# Fitting a minibinder to mannose-6-phosphate isomerase

The binder covers a patch of strands and loops on mannose-6-phosphate isomerase from the Terrabacteria group. Nonpolar side chains lie beside arginines on this surface, offering both hydrophobic packing and polar partners.

Target sequence, possibly one domain of the enzyme: MAYYFSHHPYYGVQWPHAWPYSGFYPAYPAYERPCLCGGSGSSGGGRQEDRQRPDLRDYGGTPHVINIEKAAEWNTDFRRAIWTGRHLQVVLMSIEPGSDIGLEVHPNVDQFIRIEEGFALVQMGPRRDNLNFTRRVSEDDAIMIPAGTWHNVTNIGPRPLKLYTIYAPPEHRFGTVHRTKAEAEAAHEPSV

Starting binder, 63 residues in three helices: DEELRRRLMALLDELDAAKGLEESIAVIRRIGKLQAEAVGQGKEALKYEIIWESQAEYVKRKQ

Here is the predicted structure of the unmutated complex.
């Protein structure tokens, strides 16, 4: 074992209480993050599987605390905004093996990416046809992308690439969720 | 398998030398094909170990 596993922190204690959120479903407290890592969540306990999944909604506009490594590792959506403020936005991404975020440029947005799990190729440059900065990255690497820089991040590993990204200022609409890269492309987001 | 390791390491070296998007995509596509062959042979864990080892070597070279 070359490194420590952090996919199951003990902070994942089950919440005994639920807030009403939508009708008759048990809901997590609005100001507390539910634990995703309650183990096998899909056990024969039935209803417990639904409560074990994190509520990764967009909490923008409110004070919020999250284990972002666990949130990124648990997320399976291609893109999911989890906190949209006035000056920055936090988004989780999960990228299938061999797939990518999409070659793009944000003229007025700086972007930070932290890789939580996996291996990727990062390509950046001043023009679409001149990606003259190339690096291989893995977990715990951070990628800083200045506004106006063409960039892409491609999953070169055999497992889903898990990351979070911060856009400053916000790039996507509050509460954006794209389950797949195809959904993101259909929404005409700036990713492709 | 030493053959799989050799082939995957060579492709990762090609990826490091690739210039621009088109060349990188071509190499990544070949990596994906090799990974699919390895899955068919039941060698999924070895693929991860090889990439992990290649990444560690890459980091040492880039210091």
């Amino acid at each position: 074992m070359a490194y420590y596993f952090s996919h199951h922190p003990y902070y994942g204690v089950q919440w005994p209480h639920a807030w009403p959120y939508s009708g008759f479903y048990p809901a997590y407290p609005a100001y507390e993050r539910p634990c995703l890592c309650g183990g096998s969540g899909s056990s024969g306990g039935g209803r417990q599987e639904d409560r074990q999944r994190p509520d990764l909604r967009d909490y923008g506009g409110t004070p919020h605390v999250i284990n972002i490594e666990k949130a990124a590792e648990w997320n399976t959506d291609f893109r999911r905004a989890i906190w949209t403020g006035r000056h920055l936005q936090v988004v989780l991404m999960s990228i299938e093996p061999g797939s990518d975020i999409g070659l793009e440029v944000h003229p007025n947005v700086d972007q930070f990416i932290r890789i939580e799990e996996g291996f990727a190729l990062v390509q950046m440059g001043p023009r679409r046809d001149n990606l003259n900065f190339t690096r291989r990255v893995s977990e715990d690497d951070a990628i800083m992308i200045p506004a106006g820089t063409w960039h892409n991040v491609t999953n070169i590993g055999p497992r889903p690439l898990k990351l979070y990204t911060i856009y400053a200022p916000p790039e996507h609409r509050f509460g954006t969720v794209h389950r797949t890269k195809a959904e993101a492309e259909a929404a005409h987001e700036p990713s492709v | 398998d030493e053959e799989l390791r050799r082939r995957l390491m060579a492709l990762l070296d090609e990826l490091d030398a690739a210039k621009g998007l088109e060349e990188s995509i071509a190499v990544i596509r070949r990596i994906g094909k090799l990974q699919a062959e390895a899955v068919g042979q039941g060698k999924e864990a070895l693929k991860y170990e090889i990439i992990w080892e290649s990444q560690a070597e890459y980091v040492k070279r880039k210091q």

Nothing here is measured: all structures and binding effects are computed. Each candidate applies its swaps to the best design so far and is compared with it. Residues belong to the binder unless marked as the target's.

## 1. Y48L/I51M

What does Y48L/I51M do in helix 3?

Prediction: The modelled interaction gets much stronger. Y48 lies against target F119, P158 and R159, while the smaller leucine keeps only the last two. M51 retains isoleucine's contact with target F119 and adds target I156, plausibly because methionine is longer and more flexible. E44 also gains target R159, and W52 gains target S138 and E139. Both swaps carry forward and share the credit.

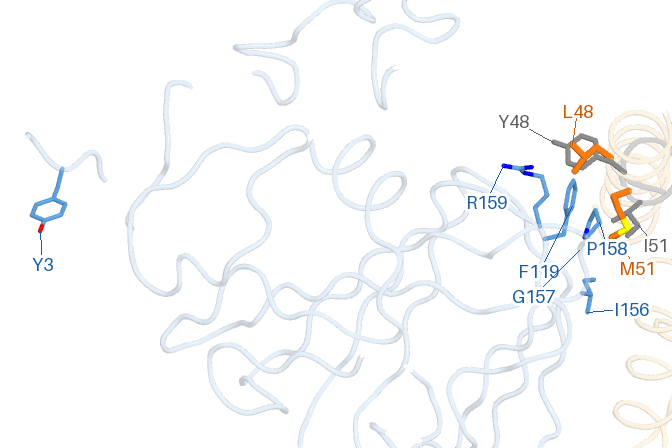
Y48L/I51M near target F119, I156, P158 and R159, with old side chains gray, new ones orange and target residues blue. These views use one predicted model apiece and draw its polar contacts as dashes; some don't hold up in repeat predictions, and the text doesn't count them.

## 2. L21E/Y58L

How does L21E/Y58L fare?

Prediction: The pair is predicted to be very damaging. L21 in helix 2 grazes target L103, Q123 and L131. Y58 in helix 3 rests on target R135 and R136 and hydrogen-bonds to the latter's backbone. The candidate cannot be placed reliably, but leucine's side chain could not make that bond.

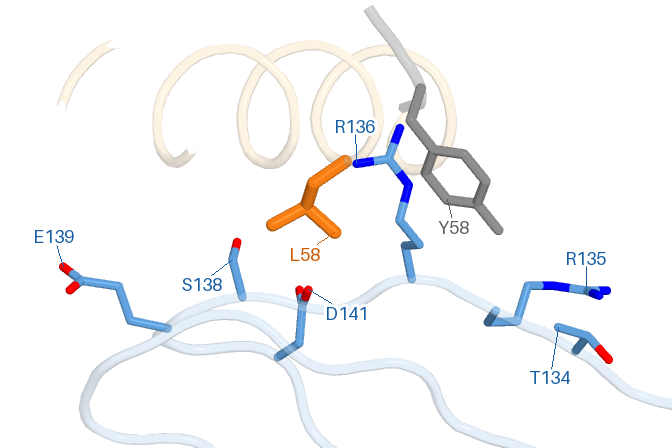
Y58L overlaid on the earlier pose, near target R135 and R136.

## 3. S24Q/W52M/S54D

What follows from S24Q/W52M/S54D?

Prediction: Modelled binding becomes far weaker. Beforehand, S24 brushes target L121 and Q123, W52 covers target F119, S138 and E139, and S54 hydrogen-bonds to target R136. The new arrangement is uncertain, so losing the broad tryptophan ring is only one possible cause.

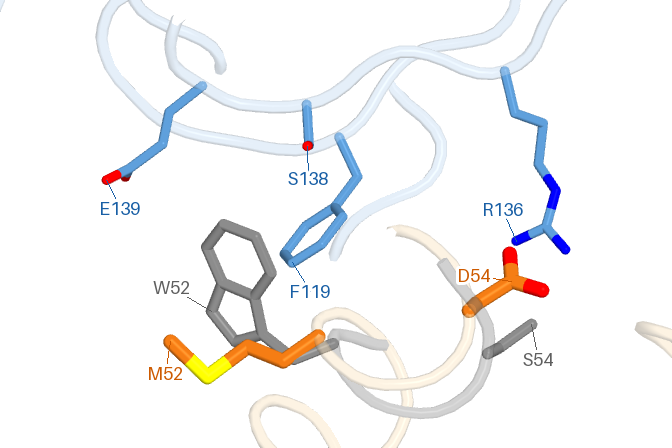
W52M/S54D overlaid on the earlier pose, near target F119, R136, S138 and E139.

## 4. A56E/Y58H/V59L

Does A56E/Y58H/V59L help or hurt?

Prediction: It greatly weakens the modelled interaction. Positions 56 and 59 make no lasting target contact before or after. H58 still meets target R136 but loses tyrosine's backbone hydrogen bond and its contact with target R135, while Q55 leaves target F119. The smaller ring is the likeliest culprit.

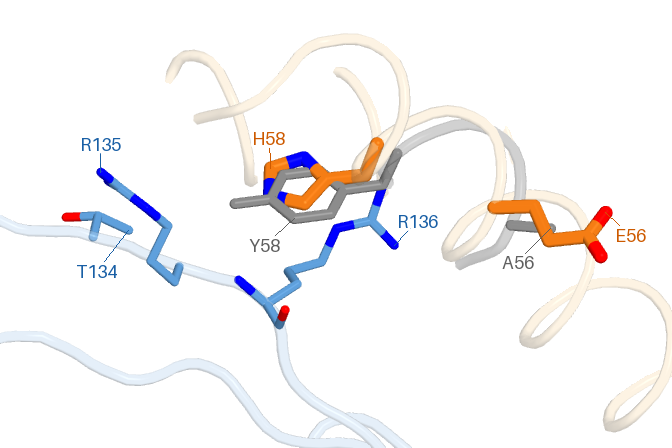
Y58H/A56E with target T134, R135 and R136.

## 5. Y58W/R61E

What happens with Y58W/R61E?

Prediction: A large loss of affinity is expected. R61 sits near the similarly positive target R136, so glutamate looks attractive on paper. However, tryptophan removes the Y58 hydroxyl and adds bulk beside target R135 and R136. With no dependable structure, contacts cannot settle the cause.

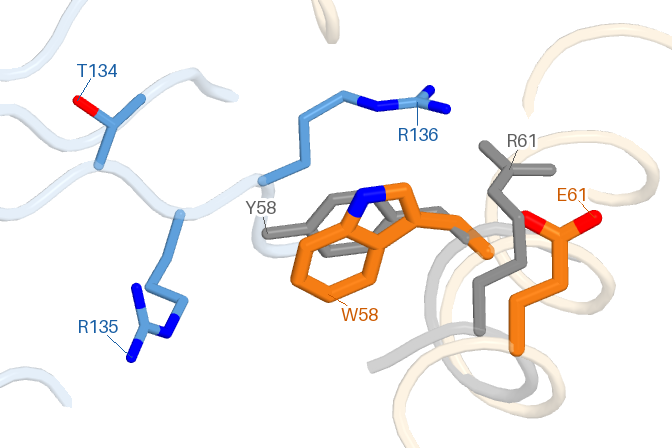
Y58W/R61E overlaid on the earlier pose, near target T134, R135 and R136.

## 6. L21Y/S54W

How does the interface respond to L21Y/S54W?

Prediction: The modelled interaction gets much weaker. Y21 settles against target L103, Q123 and L131, which leucine only skims, and hydrogen-bonds to target N152. W54 lies against target R136 and I156 but gives up serine's hydrogen bond. L12 loses target R136, and Q55 loses target S138. The added packing apparently fails to repay these losses.

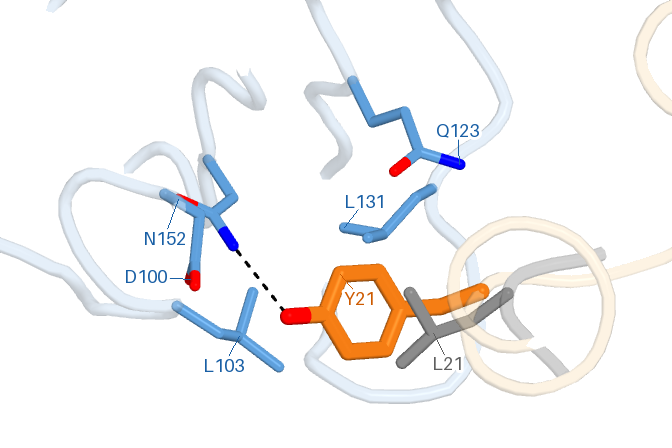
L21Y among target L103, Q123, L131 and N152.

## 7. K43Y/S54A

What is the effect of K43Y/S54A?

Prediction: These swaps are predicted to be highly damaging. Neither residue at 43 holds onto the target, and alanine cannot make the S54 hydrogen bond to target R136. The binder shifts, separating E44 from target R159 and K47 from target P158. This suggests that the small hydroxyl helps position helix 3.

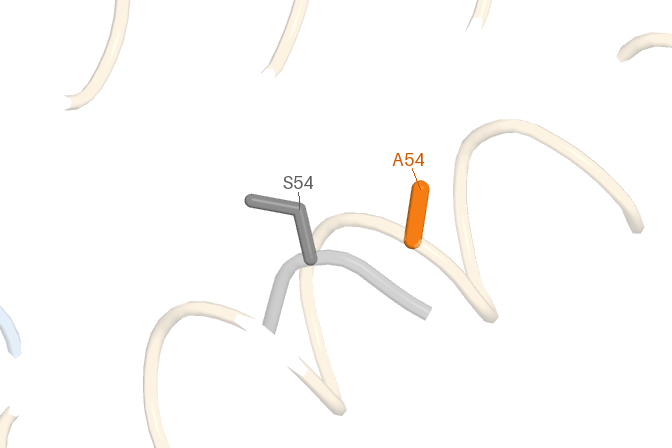
S54A with the old binder overlaid on the new pose and no target residue near enough to draw.

## 8. L15I/E44Q/Q55G

Where does L15I/E44Q/Q55G lead?

Prediction: Computed binding falls sharply. L15 normally touches target I156, E44 forms a salt bridge with target R159, and Q55 spans target F119, R136 and S138, hydrogen-bonding to that arginine's backbone. No trustworthy pose emerges. Plausibly, Q44 lacks a useful charge, while glycine removes a side chain and loosens the helix.

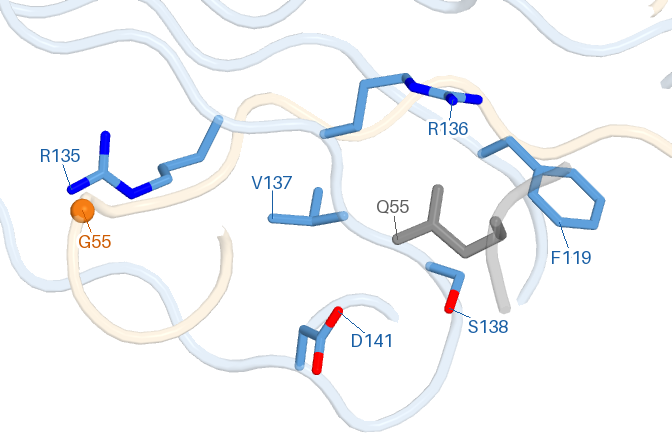
Q55G overlaid on the earlier pose, near target F119, R136 and S138.

## 9. M51I/Y58H

How does M51I/Y58H compare?

Prediction: Its modelled interaction is far weaker. The binder sits differently, with position 51 losing target F119 and I156, and position 58 losing target R135 and R136. Since I51 does reach the target in the starting design, histidine seems the likelier source of the displacement.

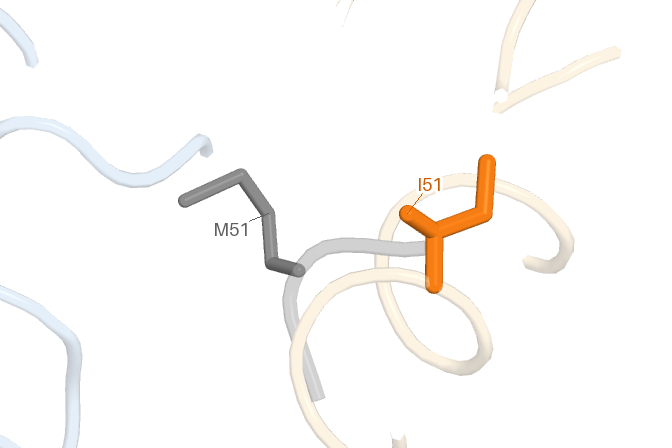
M51I with the old binder overlaid on the new pose and no target residue within drawing range.

## 10. Q35Y/Q55S/Y58V

What comes of Q35Y/Q55S/Y58V?

Prediction: The trio is predicted to be severely damaging. Y35 preserves glutamine's hydrogen bond to the target I156 backbone and adds packing against target W19 and G157. Yet the binder adopts another pose, in which the shorter S55 and V58 have no stable contacts. Losing both bonds to the target R136 backbone probably outweighs the gain.

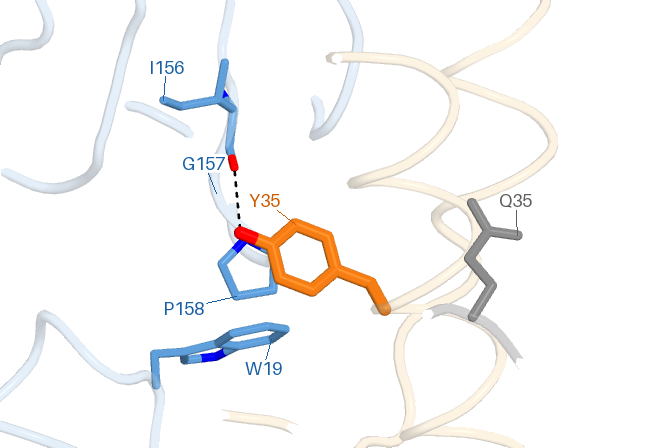
Q35Y near target W19, I156, G157 and P158, with the old binder overlaid on the new pose.

## 11. K47W/S54E/Q55M

Which way does K47W/S54E/Q55M move binding?

Prediction: The modelled interaction weakens greatly. Position 47 loses target P158, and position 54 loses its bond to target R136, despite glutamate's complementary charge. In the shifted pose, M55 meets target F119 and I156 without glutamine's backbone bond. Nonpolar contact seems a poor replacement for these polar links.

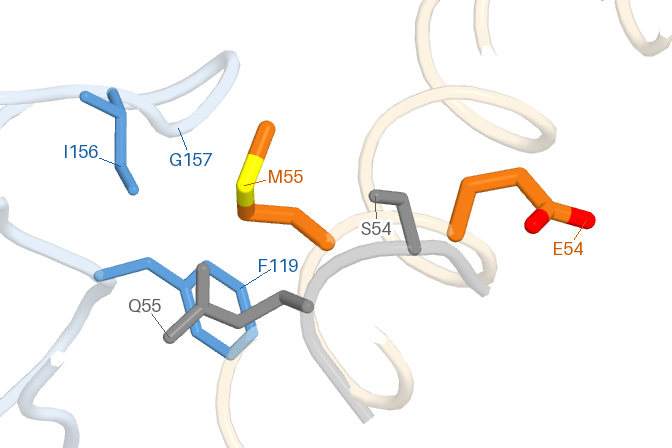
Q55M/S54E with target F119, I156 and G157, the old binder overlaid on the new pose.

## 12. L21F/I31L/Y58W

What does L21F/I31L/Y58W bring?

Prediction: Expected affinity drops steeply. F21 sits more fully on target L103 and L131, while position 31 still just brushes target I156. W58 has a backbone hydrogen bond with target R136 but trades target R135 for I156. The binder shifts and L12 loses target R136, perhaps to accommodate the larger rings.

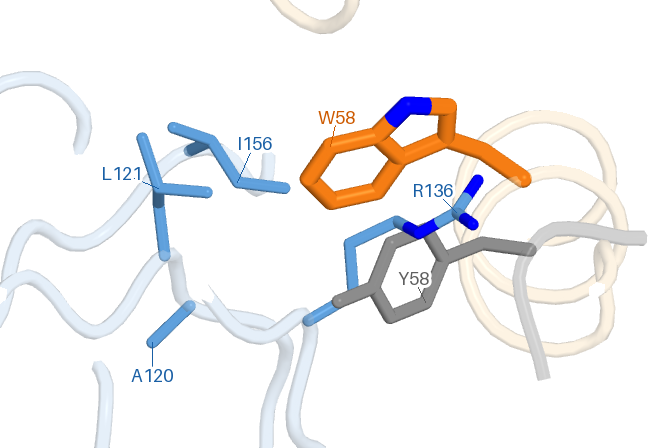
Y58W near target L121, R136 and I156, with the old binder overlaid on the new pose.

## 13. L12V/I28A/M51W

How does L12V/I28A/M51W turn out?

Prediction: It is predicted to be strongly damaging. Shortening L12 forfeits target R136, and shortening I28 forfeits target I156 while keeping T154. W51 adds target R136 to methionine's contacts, but the binder moves and L15, E44 and K47 lose packing. Redistributing bulk may spoil the fit across all three helices.

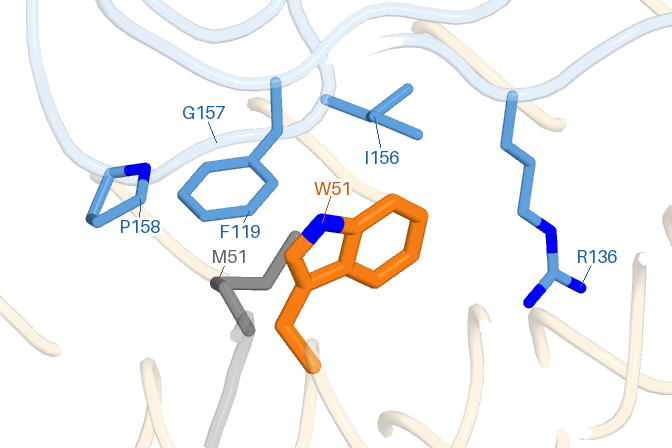
M51W beside target F119, R136 and I156.

## 14. I31V/Y58P

What results from I31V/Y58P?

Prediction: Modelled binding is much weaker. I31 has only a glancing contact with target I156 to lose. Proline, however, removes the tyrosine lying on target R135 and R136 and tends to break helices. That is a likely explanation, although the candidate's placement is unresolved.

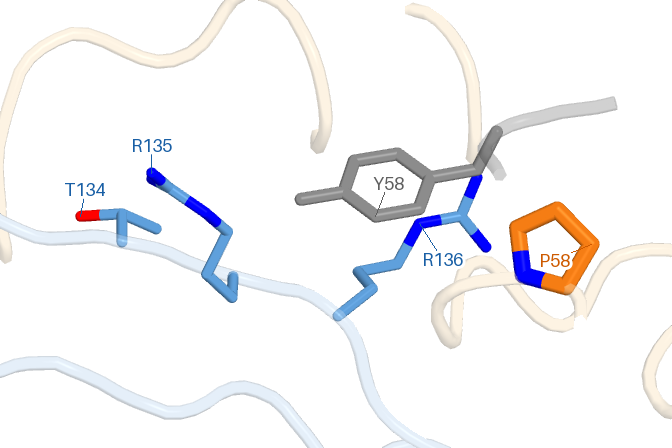
Y58P overlaid on the earlier pose, near target T134, R135 and R136.

## 15. G32I/K47V/K62V

What does G32I/K47V/K62V change?

Prediction: The combination is predicted to be advantageous. G32 has no steady contact, whereas isoleucine reaches from helix 2 to target P97, G98 and I156. V47 keeps lysine's contact with target P158, and V62 removes a positive charge near target R135. New packing and reduced repulsion may both contribute, and all three swaps are kept.

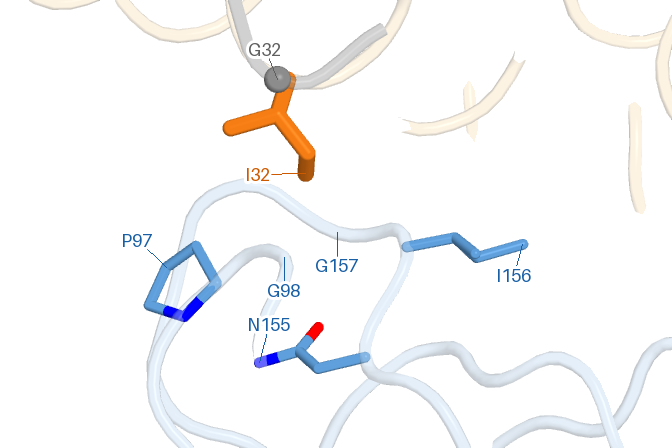
G32I beside target P97, G98 and I156.

## What the predictions favor

The best design overall carries G32I/K47V/Y48L/I51M/K62V. Its interface is confidently modelled, and its predicted binding is far stronger than that of the start.

Final sequence: DEELRRRLMALLDELDAAKGLEESIAVIRRIIKLQAEAVGQGKEALVLEIMWESQAEYVKRVQ

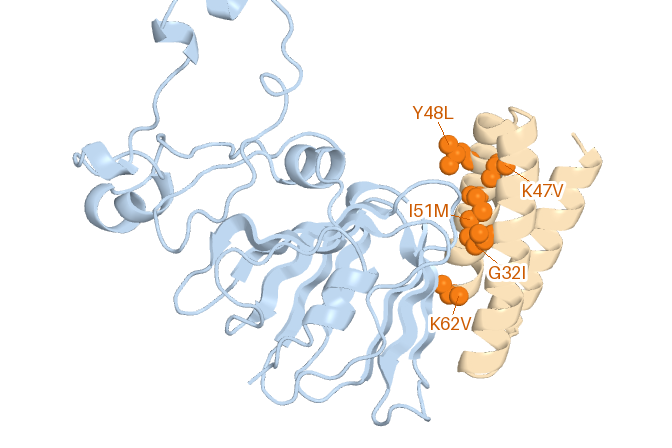
The whole final complex, with the target pale blue, the binder pale orange and side chains that differ from the start as orange spheres.

The predictions favor nonpolar coverage of target F119, I156 and P158. Aliphatic side chains at 15, 28, 32, 47 and 48 supply it, along with flexible M51 and aromatic W52. Around them, S24 hydrogen-bonds to target Q123, Q35 bonds to the target I156 backbone, and E44 meets target R159.

Target R136 appears to want precise partners: L12 for packing, acidic D16 for a salt bridge, a small hydroxyl at 54, and Q55 and Y58 for bonds to its backbone.

Every candidate that replaces S54, Q55 or Y58 has much weaker predicted binding, although none changes one of them alone. The predictions therefore favor preserving those three, avoiding glycine and proline within helix 3, and adding bulk only where it leaves the existing contacts in place.